# Designing a minibinder for a Strongyloidea thiamin pyrophosphokinase domain protein

The target was the thiamin pyrophosphokinase thiamin-binding domain-containing protein from Strongyloidea.

Target sequence, possibly a single domain: MTREGTNTLRLLASRVLLLGGTSGRFDHTMAAINSLYYSSKIMDKDVFCLDGENLTCVLDEGEYVINVDRQHVTGTCGVIPFCQRPTVVTMKGFRWDLEDTKMSFGGIVSTSNFMEKDVLIVKTSAPLIFTMELATTSLL

Starting minibinder: MLRRTLRITSRFVRDGRPRSDDPNDIWLVIQGIYDDSDGDPKIRVYAAVYDAKGELLDYEEIAVIQ

Here is the predicted structure of the unmutated complex.
């Protein structure tokens, strides 16, 4: 395979997975989050980070319909306003929904939440970290 | 409409190869591997391309970080 052929195959990918090298190192986790932020600005692709049993992505400013196959997740999830911008969030389909709620890193964050529906709605005025726990069956 | 759709329907297995319910999905998997076998610590970065069934289409070391 030529280098040109290799580049063509990478361009055809619509989904990107960043694998953590070790699930216990926090600086690797932060580096992966940094990469998610960077890629969400420059790629027209779905980008995820897998670190241990945790799948993480960035929801950029806007409105999302999130389709989840709940047999692949435990349901446990979190939504973190990991930025320094005013962040107003509406979340639906979760155990703890939010409506036009101001969130901030250092203020209100959503941890230990739960995906109650197969279809989730998230609207945000600034980038959010969305992270979820994968079911053991997905890891087999 | 300004609404985006995000699909979280793929199965992720411990071998680092995602499997997708959409047979047209092509995955780019990036992995950094710590290597100090020569006494000079580095991270070797690999790019793998998989089809929806987890079959390897391409694999290359794309960077070394020291």
């Amino acid at each position: 395979m030529t280098r040109e052929g290799t580049n063509t195959l990478r361009l055809l990918a619509s989904r990107v997975l960043l694998l953590g090298g070790t699930s216990g190192r926090f600086d690797h986790t932060m580096a992966a989050i940094n990469s998610l932020y960077y890629s969400s600005k420059i790629m027209d692709k779905d980008v995820f980070c897998l670190d241990g049993e945790n799948l993480t992505c960035v929801l950029d400013e806007g409105e999302y319909v999130i389709n989840v196959d709940r047999q692949h997740v435990t349901g446990t999830c979190g939504v973190i306003p990991f930025c320094q911008r005013p962040t107003v969030v509406t979340m639906k389909g979760f155990r703890w929904d939010l409506e036009d709620t101001k969130m901030s890193f250092g203020g209100i964050v959503s941890t230990s939440n739960f995906m109650e529906k197969d279809v989730l709605i998230v609207k945000t005025s600034a980038p959010l970290i969305f992270t979820m726990e994968l079911a053991t069956t997905s890891l087999l | 409409m300004l609404r985006r759709t995000l699909r979280i329907t793929s199965r992720f297995v411990r071998d680092g190869r995602p499997r997708s319910d959409d047979p047209n999905d092509i995955w780019l998997v990036i992995q950094g591997i710590y290597d100090d076998s020569d006494g000079d610590p580095k991270i070797r970065v690999y790019a793998a391309v998989y089809d929806a069934k987890g079959e390897l289409l391409d694999y290359e070391e794309i960077a070394v970080i020291q």

All structures and outcomes here were computed by a prediction model rather than measured, so real binding may differ.

1. The binder changes p.Arg17Phe and p.Asp58Glu together weakened the modelled interaction. Binder position 17 had no stable contact with the target before or after. Asp58 had touched target Met1 and hydrogen-bonded to Thr6, whereas the longer Glu58 reached Leu9 and formed a salt bridge with Arg10. The new charge pair did not make the design better, though neither change can be blamed alone.

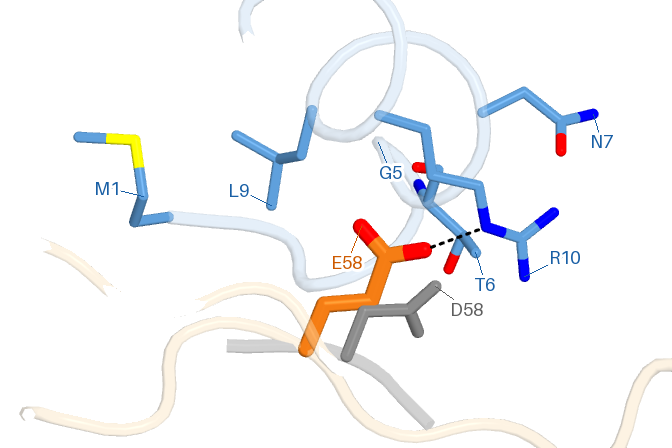
Binder change p.Asp58Glu, with the old side chain in gray, the new one in orange, and target residues including Met1, Thr6, Leu9 and Arg10 in blue. Only one of the repeated predictions is pictured each time, with dashes for its possible hydrogen bonds; a bond that most other predictions lack is treated as absent in the text.

2. Applied to the starting design, p.Leu6Thr and p.Ile8Thr were disfavored by the calculation. Binder Leu6 and Ile8 had covered a largely hydrophobic target patch including Phe48, Ile66, Val68 and Met132. The threonines gave up that packing, along with backbone hydrogen bonds to target Asn67 and Asp69. Small, polar side chains probably cover this surface poorly.

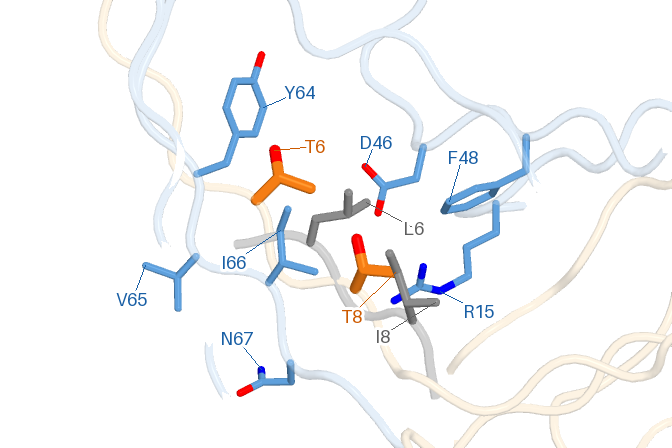
Binder changes p.Leu6Thr and p.Ile8Thr near target Phe48, Val65, Ile66 and Asn67.

3. With p.Val49Tyr, the modelled interaction got weaker. Binder Val49, on the third strand, had rested against target Arg10, and tyrosine extended that contact to Thr6 and Leu9. Elsewhere, however, binder Ile26 lost its backbone hydrogen bond to target Arg15. Accommodating the ring may have disturbed the strand pairing.

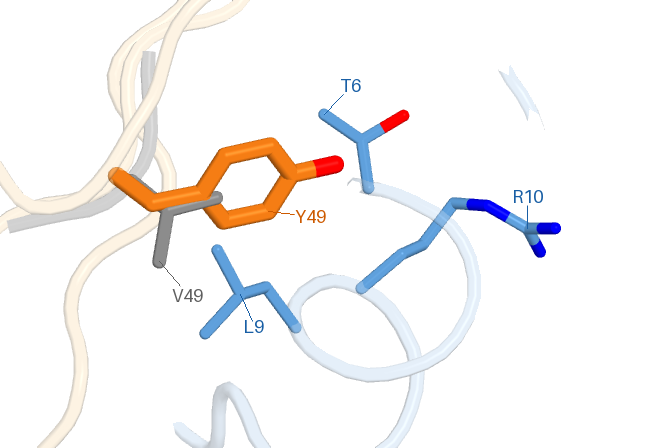
Binder change p.Val49Tyr beside target Thr6, Leu9 and Arg10.

4. The change p.Val29Phe was strongly disfavored by the calculation. Val29, on the binder's second strand, had fitted against target Leu17 and Leu19. The model could not place the new design with confidence, so no contacts explain the result. The starting sequence remained the best design so far.

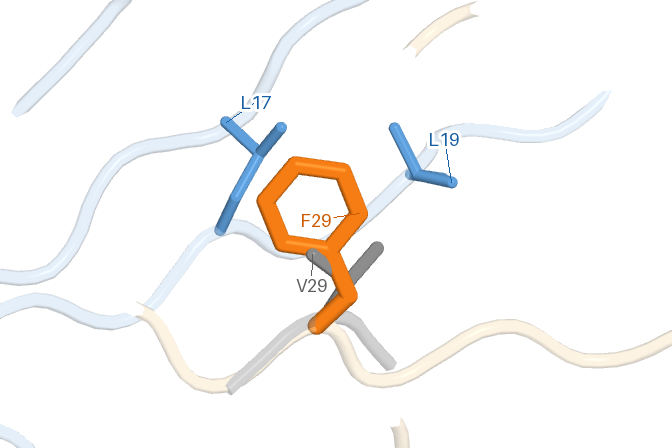
Binder change p.Val29Phe with target Leu17 and Leu19.

5. Pairing p.Thr9Pro with p.Arg19Gln made the modelled interaction stronger, and both were carried forward. In the binder's loop, Thr9 had touched target Asp69, while Pro9 lay against Phe48 and Leu55, suitable partners for its nonpolar ring. Binder Phe12 traded target Leu55 for Leu50, and binder Ile8 lost a backbone hydrogen bond to target Asp69. Neither residue at binder position 19 made a lasting contact, so proline is the likelier cause, but it was never tested alone.

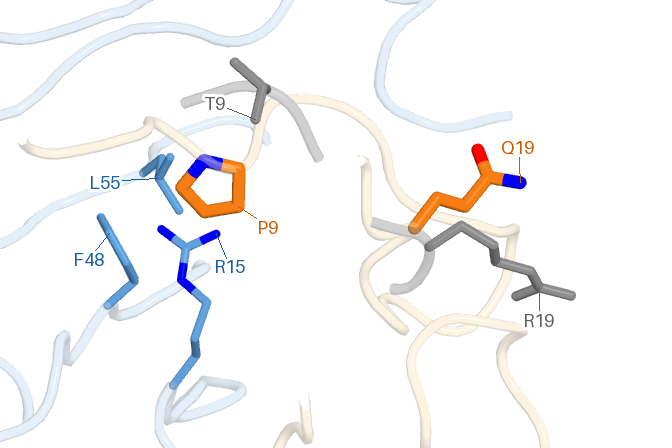
Binder changes p.Thr9Pro and p.Arg19Gln with target Arg15, Phe48 and Leu55, the old binder overlaid on the new pose.

6. After p.Glu60Met, the modelled interaction was about the same as in the best design so far. On the binder's fourth strand, Glu60's salt bridge to target Arg10 gave way to a methionine contact with Thr6. That bridge may be dispensable, or the new packing may have made up for it. Glu60 was kept.

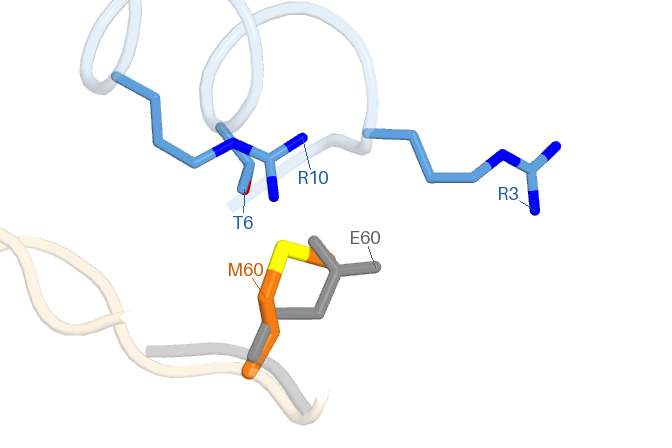
Binder change p.Glu60Met near target Arg3, Thr6 and Arg10.

7. The design carrying p.Val13Thr was favored by the calculation and became the best design so far. Binder Val13 had only grazed target Leu140, but Thr13 settled against it, as did binder Arg11 and Gln19. A hydrogen bond between binder Ser10 and target Ser138 was lost. Threonine is close to valine in size but more polar, and may have helped the loop sit against the end of the target chain.

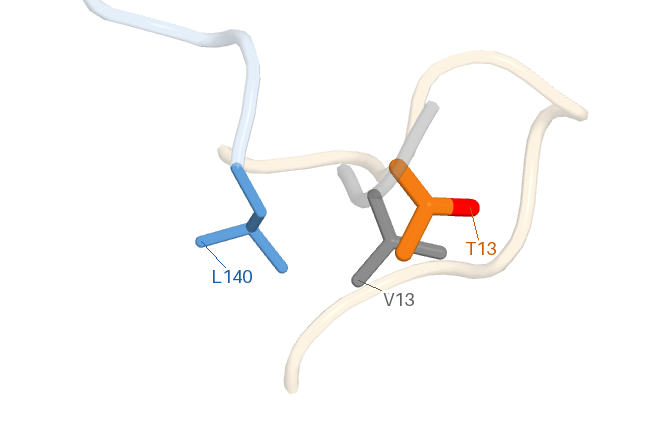
Binder change p.Val13Thr next to target Leu140.

8. Introducing p.Arg11Gly into that design weakened the modelled interaction. Binder Arg11 had leaned on target His72 and Leu140, whereas glycine merely brushed Ser138. Binder Pro18 and Gln19 also lost their respective contacts with target Leu17 and Leu140. Removing the long side chain probably cost both contact surface and support for the loop.

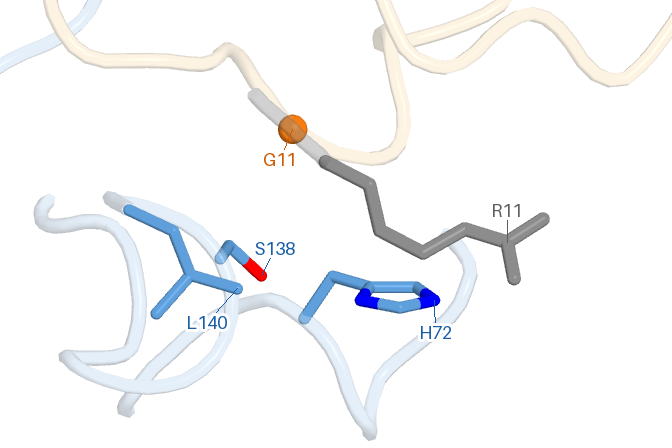
Binder change p.Arg11Gly with target His72, Ser138 and Leu140.

9. Together, p.Arg4Thr and p.Phe12Leu left the modelled interaction much weaker. Binder Thr4 preserved the backbone pairing with target Glu63 and Val65 but lacked arginine's hydrogen bond to Tyr64. Binder Leu12 held on to target Leu50 while losing phenylalanine's packing with Leu17 and Leu134 and its backbone bonds to Ser138 and Leu140. The heavier losses point toward position 12, although both changes may have contributed.

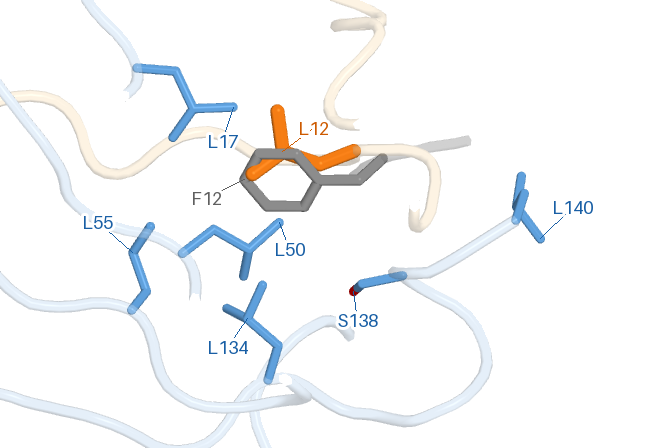
Binder change p.Phe12Leu among target Leu17, Leu50, Leu55, Leu134, Ser138 and Leu140.

10. The combination of p.Leu6Trp and p.Ile26Met was heavily disfavored by the calculation. Binder Trp6 kept leucine's contacts, reached target Cys57 and Leu59, and hydrogen-bonded to Asp46. Binder Met26 had the same partners as isoleucine. Other contacts shifted, with binder Ile8 leaving target Val68 and binder Arg11 leaving target Leu140, but these hardly explain so large a drop. Crowding by tryptophan or the loss of strand-favoring isoleucine could be responsible.

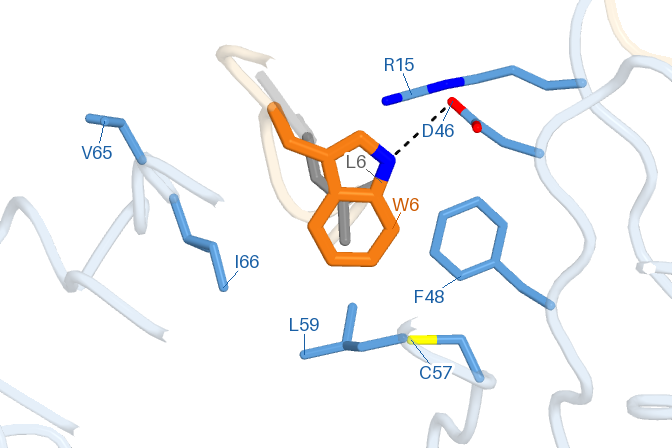
Binder change p.Leu6Trp amid target Asp46, Phe48, Cys57, Leu59 and Ile66.

11. With p.Gly16Pro in the binder's loop, the modelled interaction became weaker. Glycine had made only glancing contact with target Leu17 and Leu19, while proline nestled against Leu19 and Leu50. Meanwhile, binder Arg11 and Gln19 both came away from target Leu140. Proline's restricted backbone may have reshaped the loop, gaining local packing at the expense of contacts farther along.

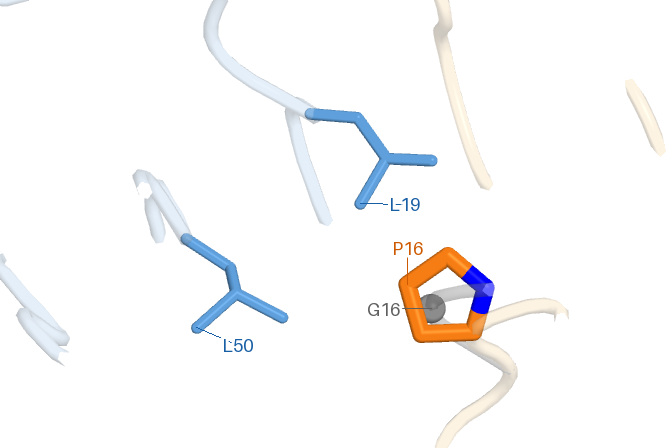
Binder change p.Gly16Pro beside target Leu19 and Leu50.

12. A design with p.Gln19Lys and p.Ala47Glu was strongly disfavored by the calculation. Binder Glu47 formed a salt bridge with target Arg10, which alanine had scarcely reached. However, binder Lys19 and Arg11 drew back from target Leu140, and binder Ile26 lost its backbone bond to target Arg15. Those losses may have outweighed the added charge pairing, but the effects of the two changes cannot be separated.

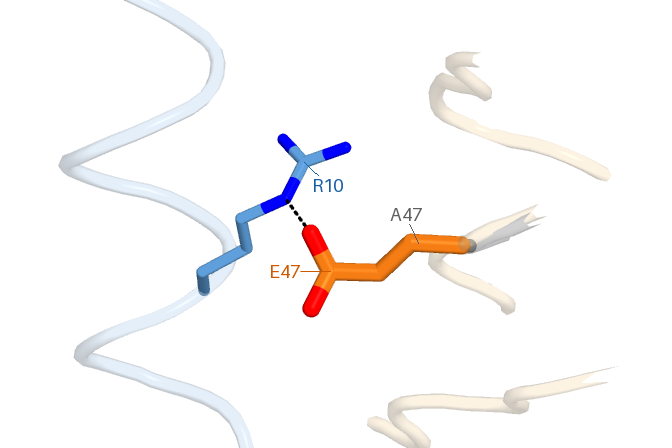
Binder change p.Ala47Glu with target Arg10.

13. The single change p.Asp25His made the modelled interaction far weaker. Asp25, just before the binder's second strand, had formed a salt bridge with target Arg15. Histidine still touched that arginine but offered no negative charge, and binder Arg7 lost contact with it. This suggests that a complementary charge matters here more than contact alone.

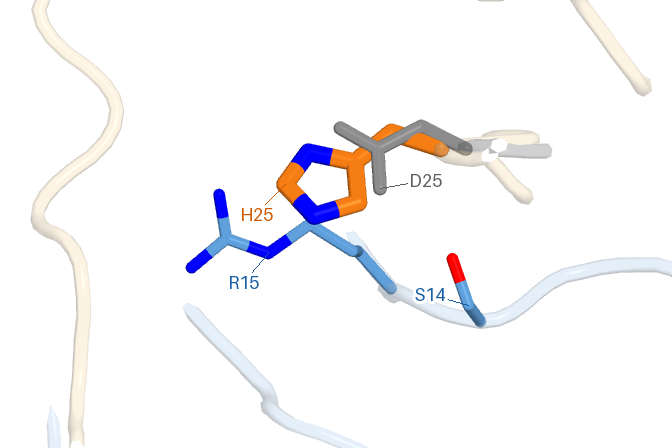
Binder change p.Asp25His near target Ser14 and Arg15.

14. The p.Arg11Asn design was disfavored by the calculation. Where binder Arg11 had reached target His72 and Leu140, the shorter asparagine found no consistent partner. Binder Phe12 also lost its backbone hydrogen bond to target Leu140. Taken with the glycine result, this suggests that arginine's reach is useful, though its charge could also play a part.

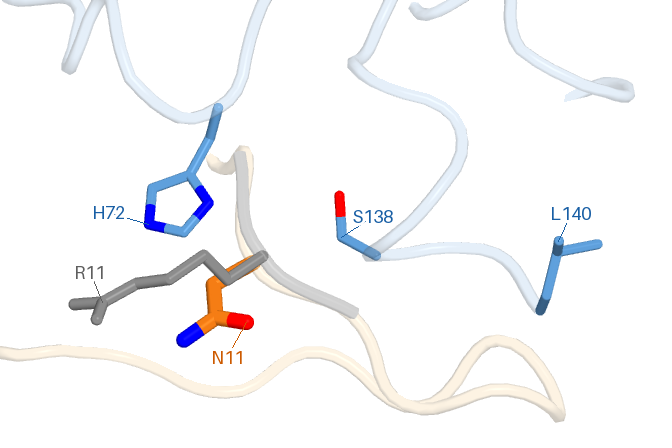
Binder change p.Arg11Asn alongside target His72, Ser138 and Leu140.

15. Tried on the best design so far, p.Val29Phe weakened the modelled interaction, though less severely than it had in the starting design. Binder Phe29 touched target Leu17 but lost valine's contact with Leu19, and binder Arg11 and Gln19 parted from target Leu140. Compact, branched valine appears to fit this stretch of paired strands better than an aromatic ring.

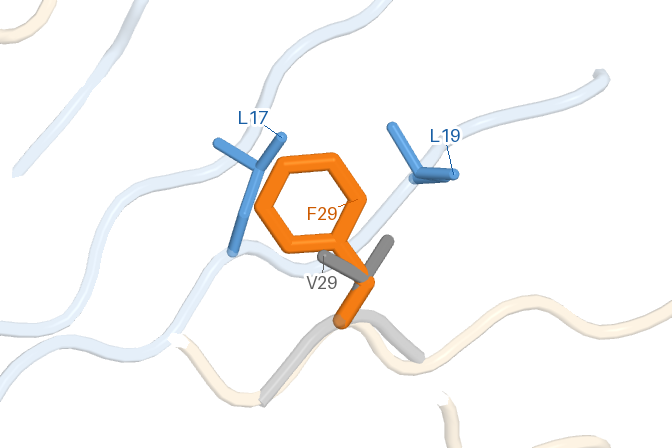
Binder change p.Val29Phe next to target Leu17 and Leu19.

16. Following p.Phe12Ala, the modelled interaction was much weaker. Binder Ala12 retained a backbone hydrogen bond to target Ser138, but lost the bond to Leu140 and all packing with Leu17, Leu50 and Leu134. Because this change was made alone, it supports the inference that the large ring anchors the loop among the target's leucines.

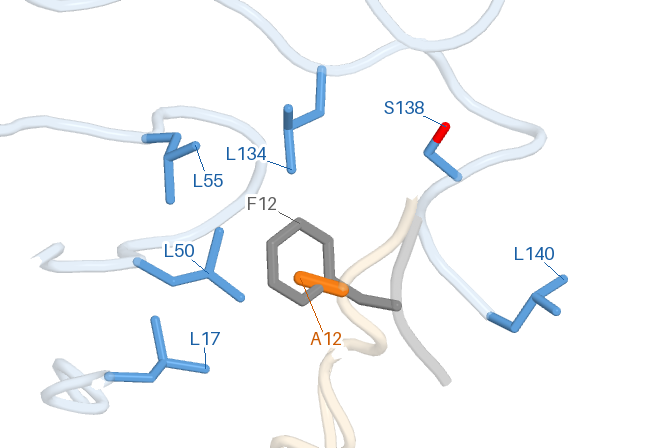
Binder change p.Phe12Ala among target Leu17, Leu50, Leu55, Leu134, Ser138 and Leu140.

The best design overall was design 7, which carried p.Thr9Pro, p.Val13Thr and p.Arg19Gln. The calculation strongly favored it over the starting design, and its interface was predicted with confidence.

Final minibinder: MLRRTLRIPSRFTRDGRPQSDDPNDIWLVIQGIYDDSDGDPKIRVYAAVYDAKGELLDYEEIAVIQ

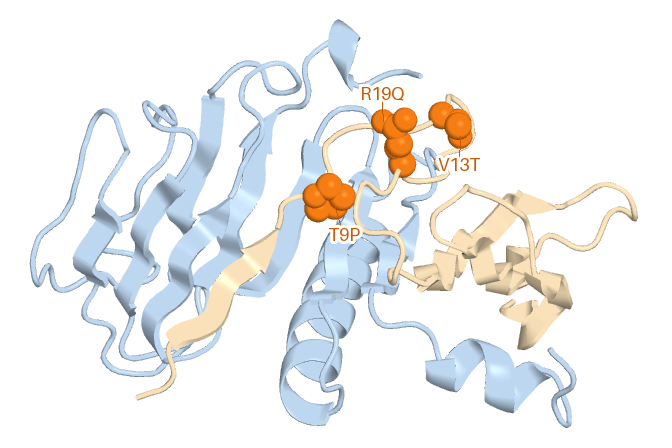
The whole final complex, with the target in pale blue, the binder in pale orange, and side chains that differ from the start as orange spheres.

Against this target, the predictions favor a binder that pairs its backbone with exposed target strands. Binder Arg4, Leu6 and Ile8 bond along target Glu63 to Asn67, while binder Ile26, Leu28 and Ile30 follow target Ser14 to Leu19. Moderately sized hydrophobic side chains seem to suit these stretches, with leucine at binder position 6, isoleucine at 8 and valine at 29, though only position 29 was tested alone.

In the binder's loop, the predictions favor a large aromatic residue at 12, a long arginine at 11, threonine at 13 and flexible glycine at 16, along with the combination of Pro9 and Gln19. They also favor a negative charge at binder position 25, facing target Arg15.

The calculations argue against shortening the loop's anchors, or placing bulky rings at binder positions 29, 49 and possibly 6. Designs that added salt bridges to target Arg10 brought no predicted gain. Several designs made new contacts and still fared worse, so an added contact should be weighed against what it disturbs, especially the strand pairing and the loop's hold on target Leu140.